An antibody against a RelE/ParE family toxin, edit by edit

Let us begin with a tyrosine. It lies on a strand of our target, a type II toxin-antitoxin system RelE/ParE family toxin from Gemmatimonadota, in a site where leucines and an isoleucine share the surface with arginines and glutamates.

Here is the target sequence: MRGKRIELEFIYTPLFERSIKGLLDDEAMRLVERLLLEAPETGNVVAGTGGVRKIRVGLPGRGKRGGGRVIYFYVAVRSRIYFLLGYAKNRAVDLTPLEKRVLRTLASQLQREE

And here is our starting antibody Fv: VH: EVQLVESGGGLVQPGKSLKLSCEASGFKFSHTFMHWVRQAPGRGLESVAYISLSGSKSKYADAVKGRFTVSRDNAKNLLFLQMNILKSEDTAMYYCARGFFPLDYWGQGTMVTVSS VL: DIQMTQSPSSLPASLGDRVTINCQASQDVEGILNWYQQKPGKAPKLLIYYVELLEDGVPSRFSGSGSGRDSSFTISSLESEDIGSYYCQQSREMLGTFGPGTKLEIK

Here is the predicted structure of the unmutated complex.
Amino acid sequence: MRGKRIELEFIYTPLFERSIKGLLDDEAMRLVERLLLEAPETGNVVAGTGGVRKIRVGLPGRGKRGGGRVIYFYVAVRSRIYFLLGYAKNRAVDLTPLEKRVLRTLASQLQREE
Amino acid sequence: EVQLVESGGGLVQPGKSLKLSCEASGFKFSHTFMHWVRQAPGRGLESVAYISLSGSKSKYADAVKGRFTVSRDNAKNLLFLQMNILKSEDTAMYYCARGFFPLDYWGQGTMVTVSS
Amino acid sequence: DIQMTQSPSSLPASLGDRVTINCQASQDVEGILNWYQQKPGKAPKLLIYYVELLEDGVPSRFSGSGSGRDSSFTISSLESEDIGSYYCQQSREMLGTFGPGTKLEIK
Repeated sequence: MRGKRIELEFIYTPLFERSIKGLLDDEAMRLVERLLLEAPETGNVVAGTGGVRKIRVGLPGRGKRGGGRVIYFYVAVRSRIYFLLGYAKNRAVDLTPLEKRVLRTLASQLQREE
Repeated sequence: EVQLVESGGGLVQPGKSLKLSCEASGFKFSHTFMHWVRQAPGRGLESVAYISLSGSKSKYADAVKGRFTVSRDNAKNLLFLQMNILKSEDTAMYYCARGFFPLDYWGQGTMVTVSS
Repeated sequence: DIQMTQSPSSLPASLGDRVTINCQASQDVEGILNWYQQKPGKAPKLLIYYVELLEDGVPSRFSGSGSGRDSSFTISSLESEDIGSYYCQQSREMLGTFGPGTKLEIK
């Protein structure tokens, strides 16, 4: 148990918590956290958002082989991940232009925090 | 569930100080920005101060800058507003609110009256 | 800082009416525009965030729209419980600013 481990703080925003209600349970989020602890930049950058990333999440605790998406922002200098939005993979439109603009503004503000 | 409870309001003379508190429960307090918003009797809402997740960064409305200080104690789930050099214009209901930009939960407020 | 205006300042309306409140910012709010309801004697309550998204538990008769500097809030069919004041707020800046409010009254 020694000192090379990346320590990350995971911030669950109110928007994220509302968006994942009934979709991603605690087991799914522990899996996401484990993945991001190993590779915080594993999610693809969403164009037009200033560095917000998307990863796919399997939903094994739901009995079906459905998937979800987790939108997050990683601030390396603070060792911090903000979970911003979650949704099911069967959404007809990925992120809307409004959602992308909102995420870009949020990312800019979060980058400047502390 | 989610609760925000303000306290510390009251009647105070101009030039004196008050310290407001807001106790939070039912959510991860350190995971959100916190705000003070005030409303003078019969008037609209006015932002007073905001404080970052760790408490390291804050901003103030021009009307209170230099007189008010916002702070937080994340271990105790407390938000504070130290109000110095109070003026009659500071008379208002003071609300504690949380926000990752939308202020999605508000306390019921604590009344501050600044009068001779 | 971003200045906010609202119109009208007072809005008398009848039950069942469609009502619209307008909000204008001095700068582009880039989709970070929220609407709050304050019923008499109560704390404000978030209704709509990010221009058009409804907060949980908010009836579908409430809606928002807008872009850039201009936003609007609509109640499709006014109900008696909708009496109160309505505030827009930009929160693109860390210290967000509110519009002056619109007092909605039943005739």

HC and LC mark the antibody's heavy and light chains, and numbering runs sequentially along each chain. The structures are generated by a model, and the binding effects are predicted from them rather than measured. Each design is built on, and compared with, the best so far, which we call the template.

We start with HC F100I and HC D104R, and the modelled interface deteriorates sharply. In the template, HC F100 lies against target I11, T13, P14, Y82 and L110, while HC D104 forms a salt bridge with target R18. The new complex cannot be placed reliably, but losing a broad ring and setting arginine against arginine are both plausible costs.

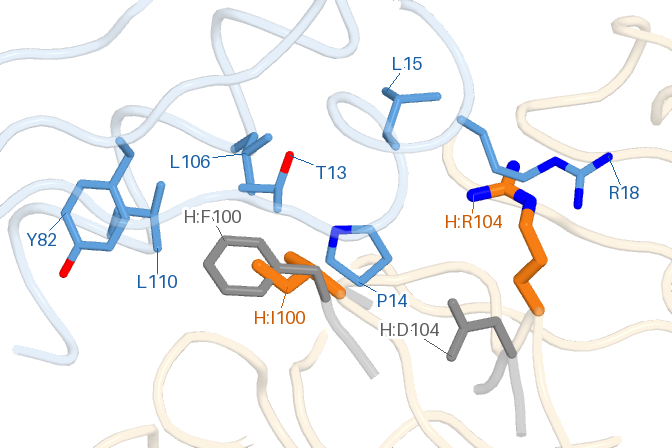
HC F100I and D104R near target P14, R18, Y82 and L110, with old side chains gray, new ones orange and target residues blue. Each close-up shows one of several predicted models, with close polar atoms joined by dashes; some don't hold up in repeat predictions, and the text doesn't count them.

Next come HC F33L, LC I32Y and LC E55Y, which rank far lower. The original residues cover three areas: HC F33 meets target L110 and E113, LC I32 meets target V102 and T105, and LC E55 pairs with target R18. With no trustworthy structure for this design, we cannot tell which edit matters.

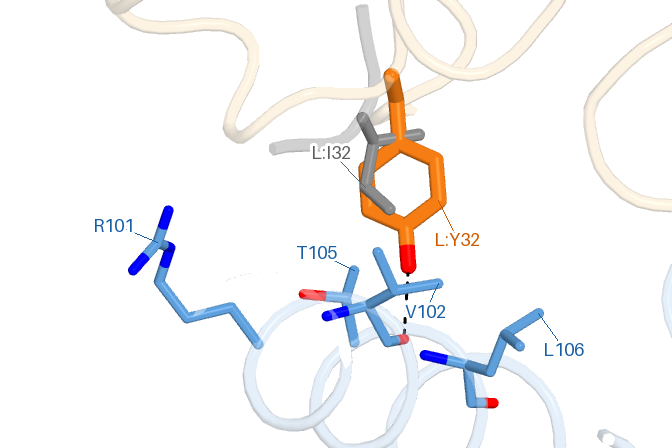
LC I32Y beside target R101, V102, T105 and L106.

For HC H31N, T32S and G55S, the predicted effect is negative. Only the histidine has a steady target contact to begin with. Asparagine keeps its packing against target I11 but drops its hydrogen bond to the target Y12 backbone, and HC S52 lets go of target E114. Those lost bonds may explain the decline.

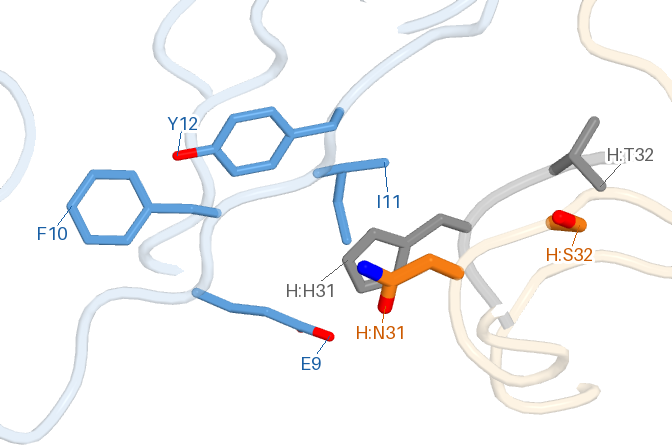
HC H31N and T32S with target E9, F10, I11 and Y12.

HC S52T, HC S54V and LC E30D are computed to be unfavorable. Both serines give up hydrogen bonds to target E114, and the shorter LC aspartate no longer bonds to target T105. There is new packing, including HC T52 against target E113, but apparently too little to compensate.

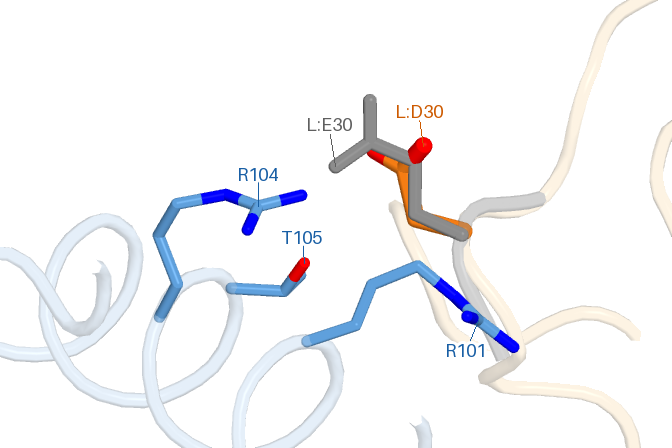
LC E30D near target R101, R104 and T105.

Now take HC H31F, F33Y and S52F, a design that ranks much lower. Phenylalanine can make neither the histidine's hydrogen bond to target Y12 nor the serine's to target E114, and position 33 gains a hydroxyl near target L110. Crowding is conceivable too, though the model offers no dependable arrangement to inspect.

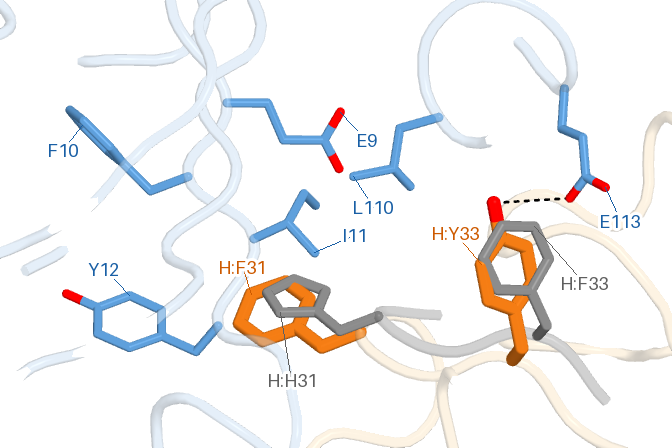
HC H31F and F33Y with target residues including I11, Y12, L110 and E113.

With HC L53F and S54G, the modelled interface deteriorates badly. The new ring keeps the leucine's contact with target I11 and reaches target Y82, but HC F100 loses Y82 and HC F33 loses target L110. Perhaps the ring displaces better packing; glycine also forfeits the hydrogen bond to target E114.

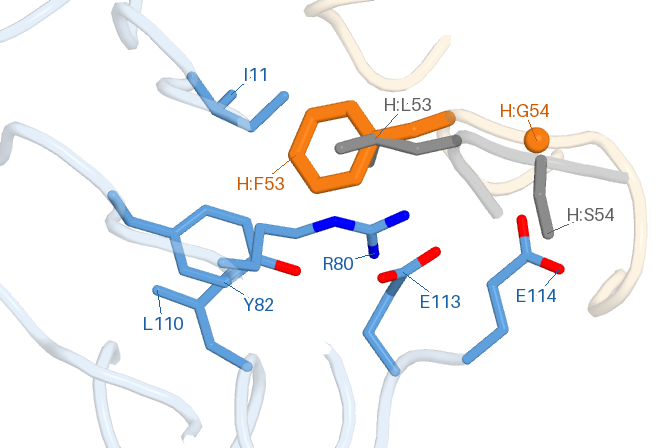
HC L53F and S54G among target I11, R80, Y82, L110 and E114.

HC F101N with LC M94L leaves the ranking about where it is. The asparagine still touches target L106 and replaces the ring's packing against target Q109 with a hydrogen bond, a natural match between amides. Leucine meets Q109 as methionine does. The exchange looks even, and we keep the template.

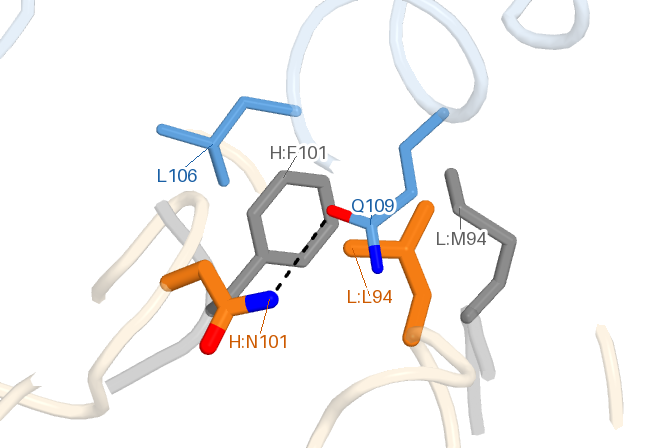
HC F101N and LC M94L beside target L106 and Q109.

The combination of HC D104N, LC Y50N and LC S91T ranks lower. Neutralizing HC position 104 removes the salt bridge with target R18. At LC position 50, in CDR-L2, the small asparagine keeps target V102 but loses target L15. A new backbone hydrogen bond from LC T91 to target Q109 seems not to cover these losses.

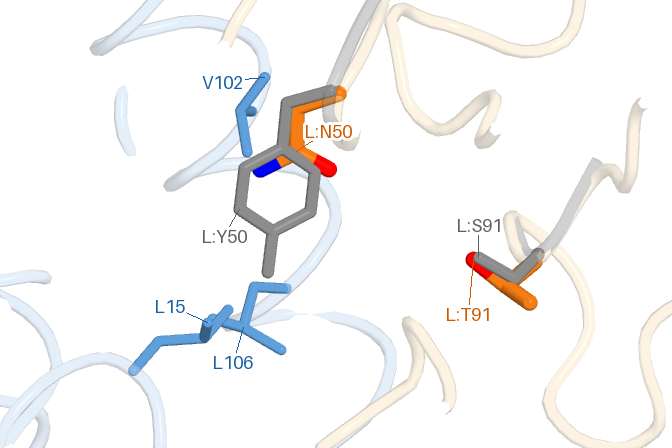
LC Y50N and S91T near target L15, V102 and L106.

For HC F101G and LC E55D, the predicted effect is roughly neutral. Glycine abandons target L106 and Q109, but neighboring HC F100 picks up both, at the expense of target T13, P14 and Y82. The aspartate preserves the salt bridge with target R18. CDR-H3 seems able to adjust without its second ring, and the template stays.

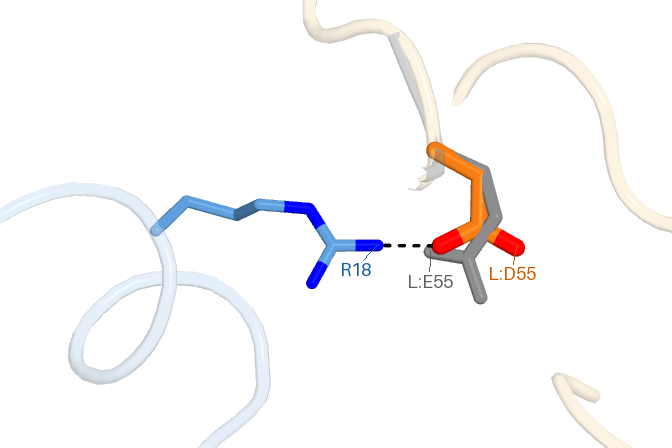
LC E55D at target R18, with the old binder laid onto the new pose.

HC S54D, HC S56R and LC I32F together make little difference to the ranking. The serines' hydrogen bonds to target E114 disappear, the aspartate only grazes target R80, and the arginine sits near the like charge of target R78. Meanwhile LC F32 keeps target V102 and T105 and adds L106, which may offset those costs. The edits are not retained.

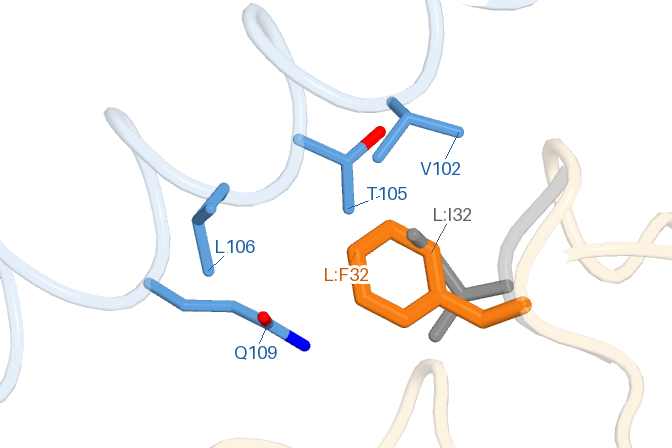
LC I32F with target V102, T105, L106 and Q109.

With HC S54E and S56R, the modelled interface improves. In place of the serine hydrogen bonds to target E114, glutamate forms a salt bridge with target R80, while arginine forms one with E114 and lies along target R78. Both also have like charges nearby, a cost the new pairings seem to outweigh. Glutamate's extra carbon plausibly supplies the reach that aspartate lacked, although that earlier design also differed at LC position 32. This becomes our template.

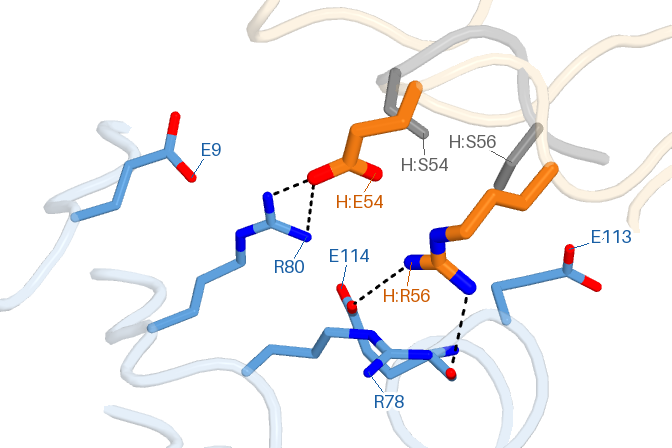
HC S54E and S56R among target E9, R78, R80, E113 and E114.

HC H31Y and F33K are computed to be strongly unfavorable. The histidine, which in this template hydrogen bonds to target E9, gives way to a tyrosine that bonds to the target F10 backbone instead. Lysine gains a salt bridge with target E113 but loses the ring's packing against L110 and E113. A charge pair may be a poor substitute for that hydrophobic cover.

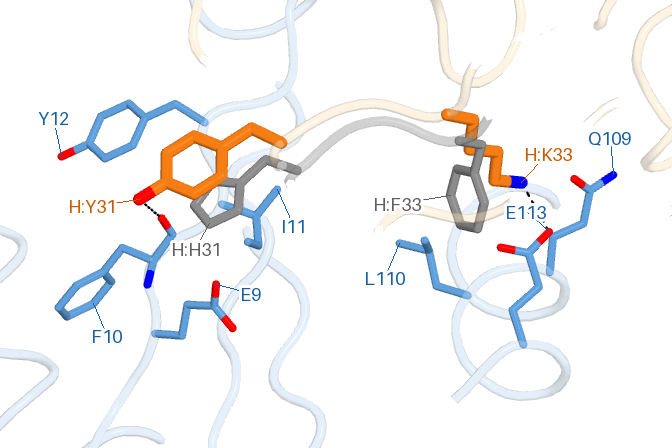
HC H31Y and F33K with target E9, F10, I11, Y12, L110 and E113.

Now consider HC T32F, HC F100Y and LC Y49R, whose predicted effect is positive. HC position 32, previously without a steady contact, now rests against target P14. HC Y100 holds target T13, P14, Y82 and L110 and adds L106. The framework residue LC R49 leaves target R18, and the salt bridges from HC D104 and LC E55 to R18 vanish. Broader aromatic packing probably outweighs this, though no single edit can take the credit. All three enter the template.

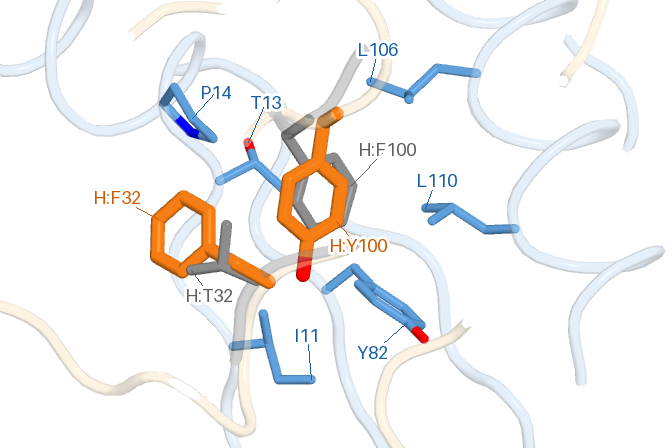
HC F100Y and T32F against target I11, T13, P14, Y82, L106 and L110.

HC H31F with LC I32E ranks far lower. Phenylalanine stays against target E9 and I11 but cannot hydrogen bond to E9. The glutamate keeps target T105 and loses V102, whose nonpolar side chain is a poor partner for a carboxylate. Either loss could be responsible, and salt bridges gained at target R18 do not rescue the design.

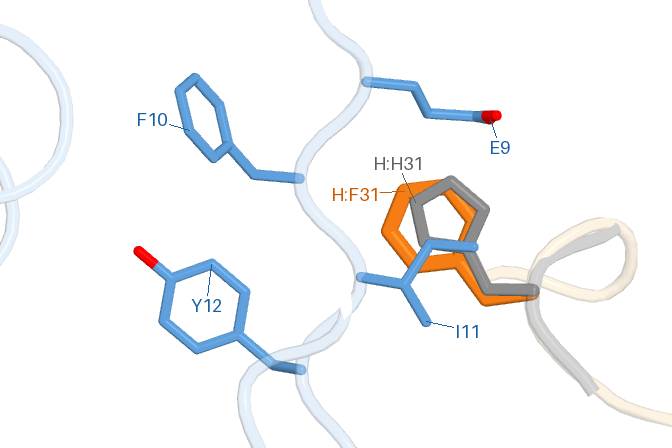
HC H31F beside target E9, F10, I11 and Y12.

Under LC I32D, L53W and E55Y, the modelled interface deteriorates greatly. Tryptophan expands a faint contact with target L15 to include L98 and E99, and tyrosine hydrogen bonds to target R18. Yet an acid at position 32 again loses target V102, LC D56 loses its salt bridge with target K21, and the antibody shifts on the target. The added contacts may come at the price of the overall fit.

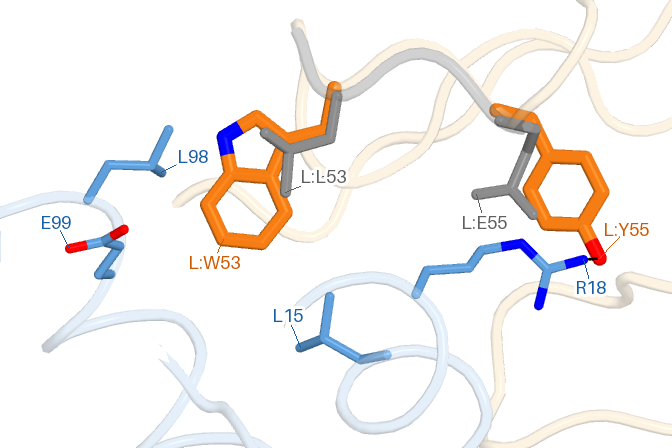
LC L53W and E55Y near target L15, R18, L98 and E99.

LC G31S, D56S and S91D have a negative predicted effect. Position 31 remains marginal, and position 91 keeps its backbone hydrogen bond to target Q109. The clearest change is that serine at 56 surrenders both the packing and the salt bridge with target K21. LC M94 also loses target Q109 and E113, so the cost may be shared.

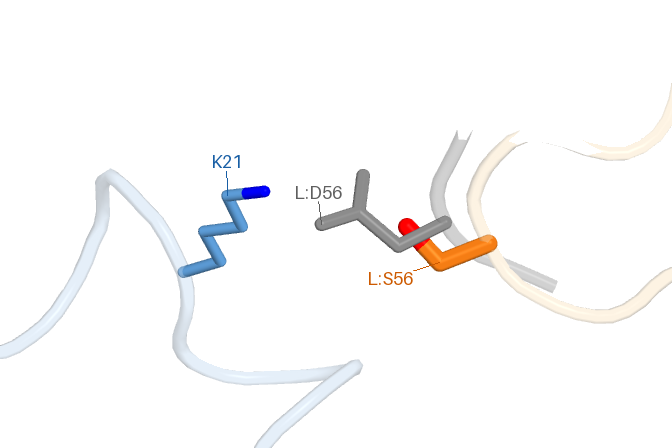
LC D56S beside target K21.

That leaves as our best design the template carrying HC T32F, S54E, S56R and F100Y with LC Y49R. It ranks far higher than the start, and its interface is predicted with confidence.

Here is its sequence: VH: EVQLVESGGGLVQPGKSLKLSCEASGFKFSHFFMHWVRQAPGRGLESVAYISLEGRKSKYADAVKGRFTVSRDNAKNLLFLQMNILKSEDTAMYYCARGYFPLDYWGQGTMVTVSS VL: DIQMTQSPSSLPASLGDRVTINCQASQDVEGILNWYQQKPGKAPKLLIRYVELLEDGVPSRFSGSGSGRDSSFTISSLESEDIGSYYCQQSREMLGTFGPGTKLEIK

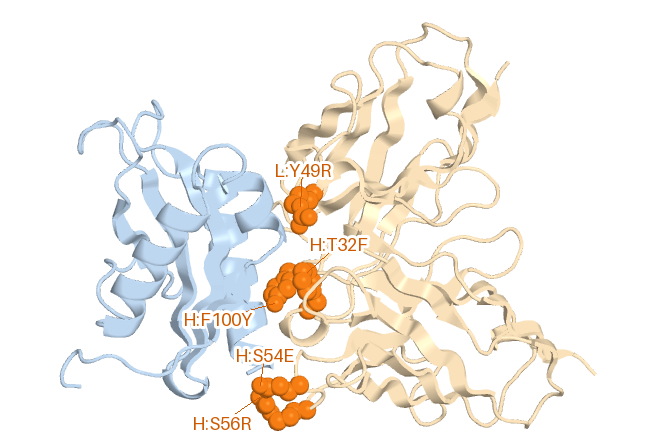
The whole final complex, with the target pale blue, the binder pale orange and side chains that differ from the start as orange spheres.

So what does this target want? Since edits always come in groups, each preference is an inference. The predictions favor an aromatic center: tyrosine at HC 100 across target T13, P14, Y82, L106 and L110, phenylalanine at HC 32 against P14, and phenylalanine at HC 33 against L110 and E113. Beside these, they favor histidine at HC 31, which both hydrogen bonds to target E9 and covers I11. On the light chain, they favor a nonpolar residue at LC 32 over target V102 and T105, and tyrosine at LC 50 over L15 and V102.

Around the rim, the predictions favor glutamate at HC 54 for target R80, together with arginine at HC 56. That arginine lies along target R78, although its bridge to E114 is absent from the final model. Aspartate at LC 56 suits target K21. HC 101 appears tolerant of smaller residues, and the salt bridges from HC 104 and LC 55 to target R18 appear dispensable.

What the predictions discourage is an acid at LC 32, replacing HC H31 or F33, and bulky rings at HC 52 or 53. Above all, they favor keeping the central packing intact over adding contacts that disturb it.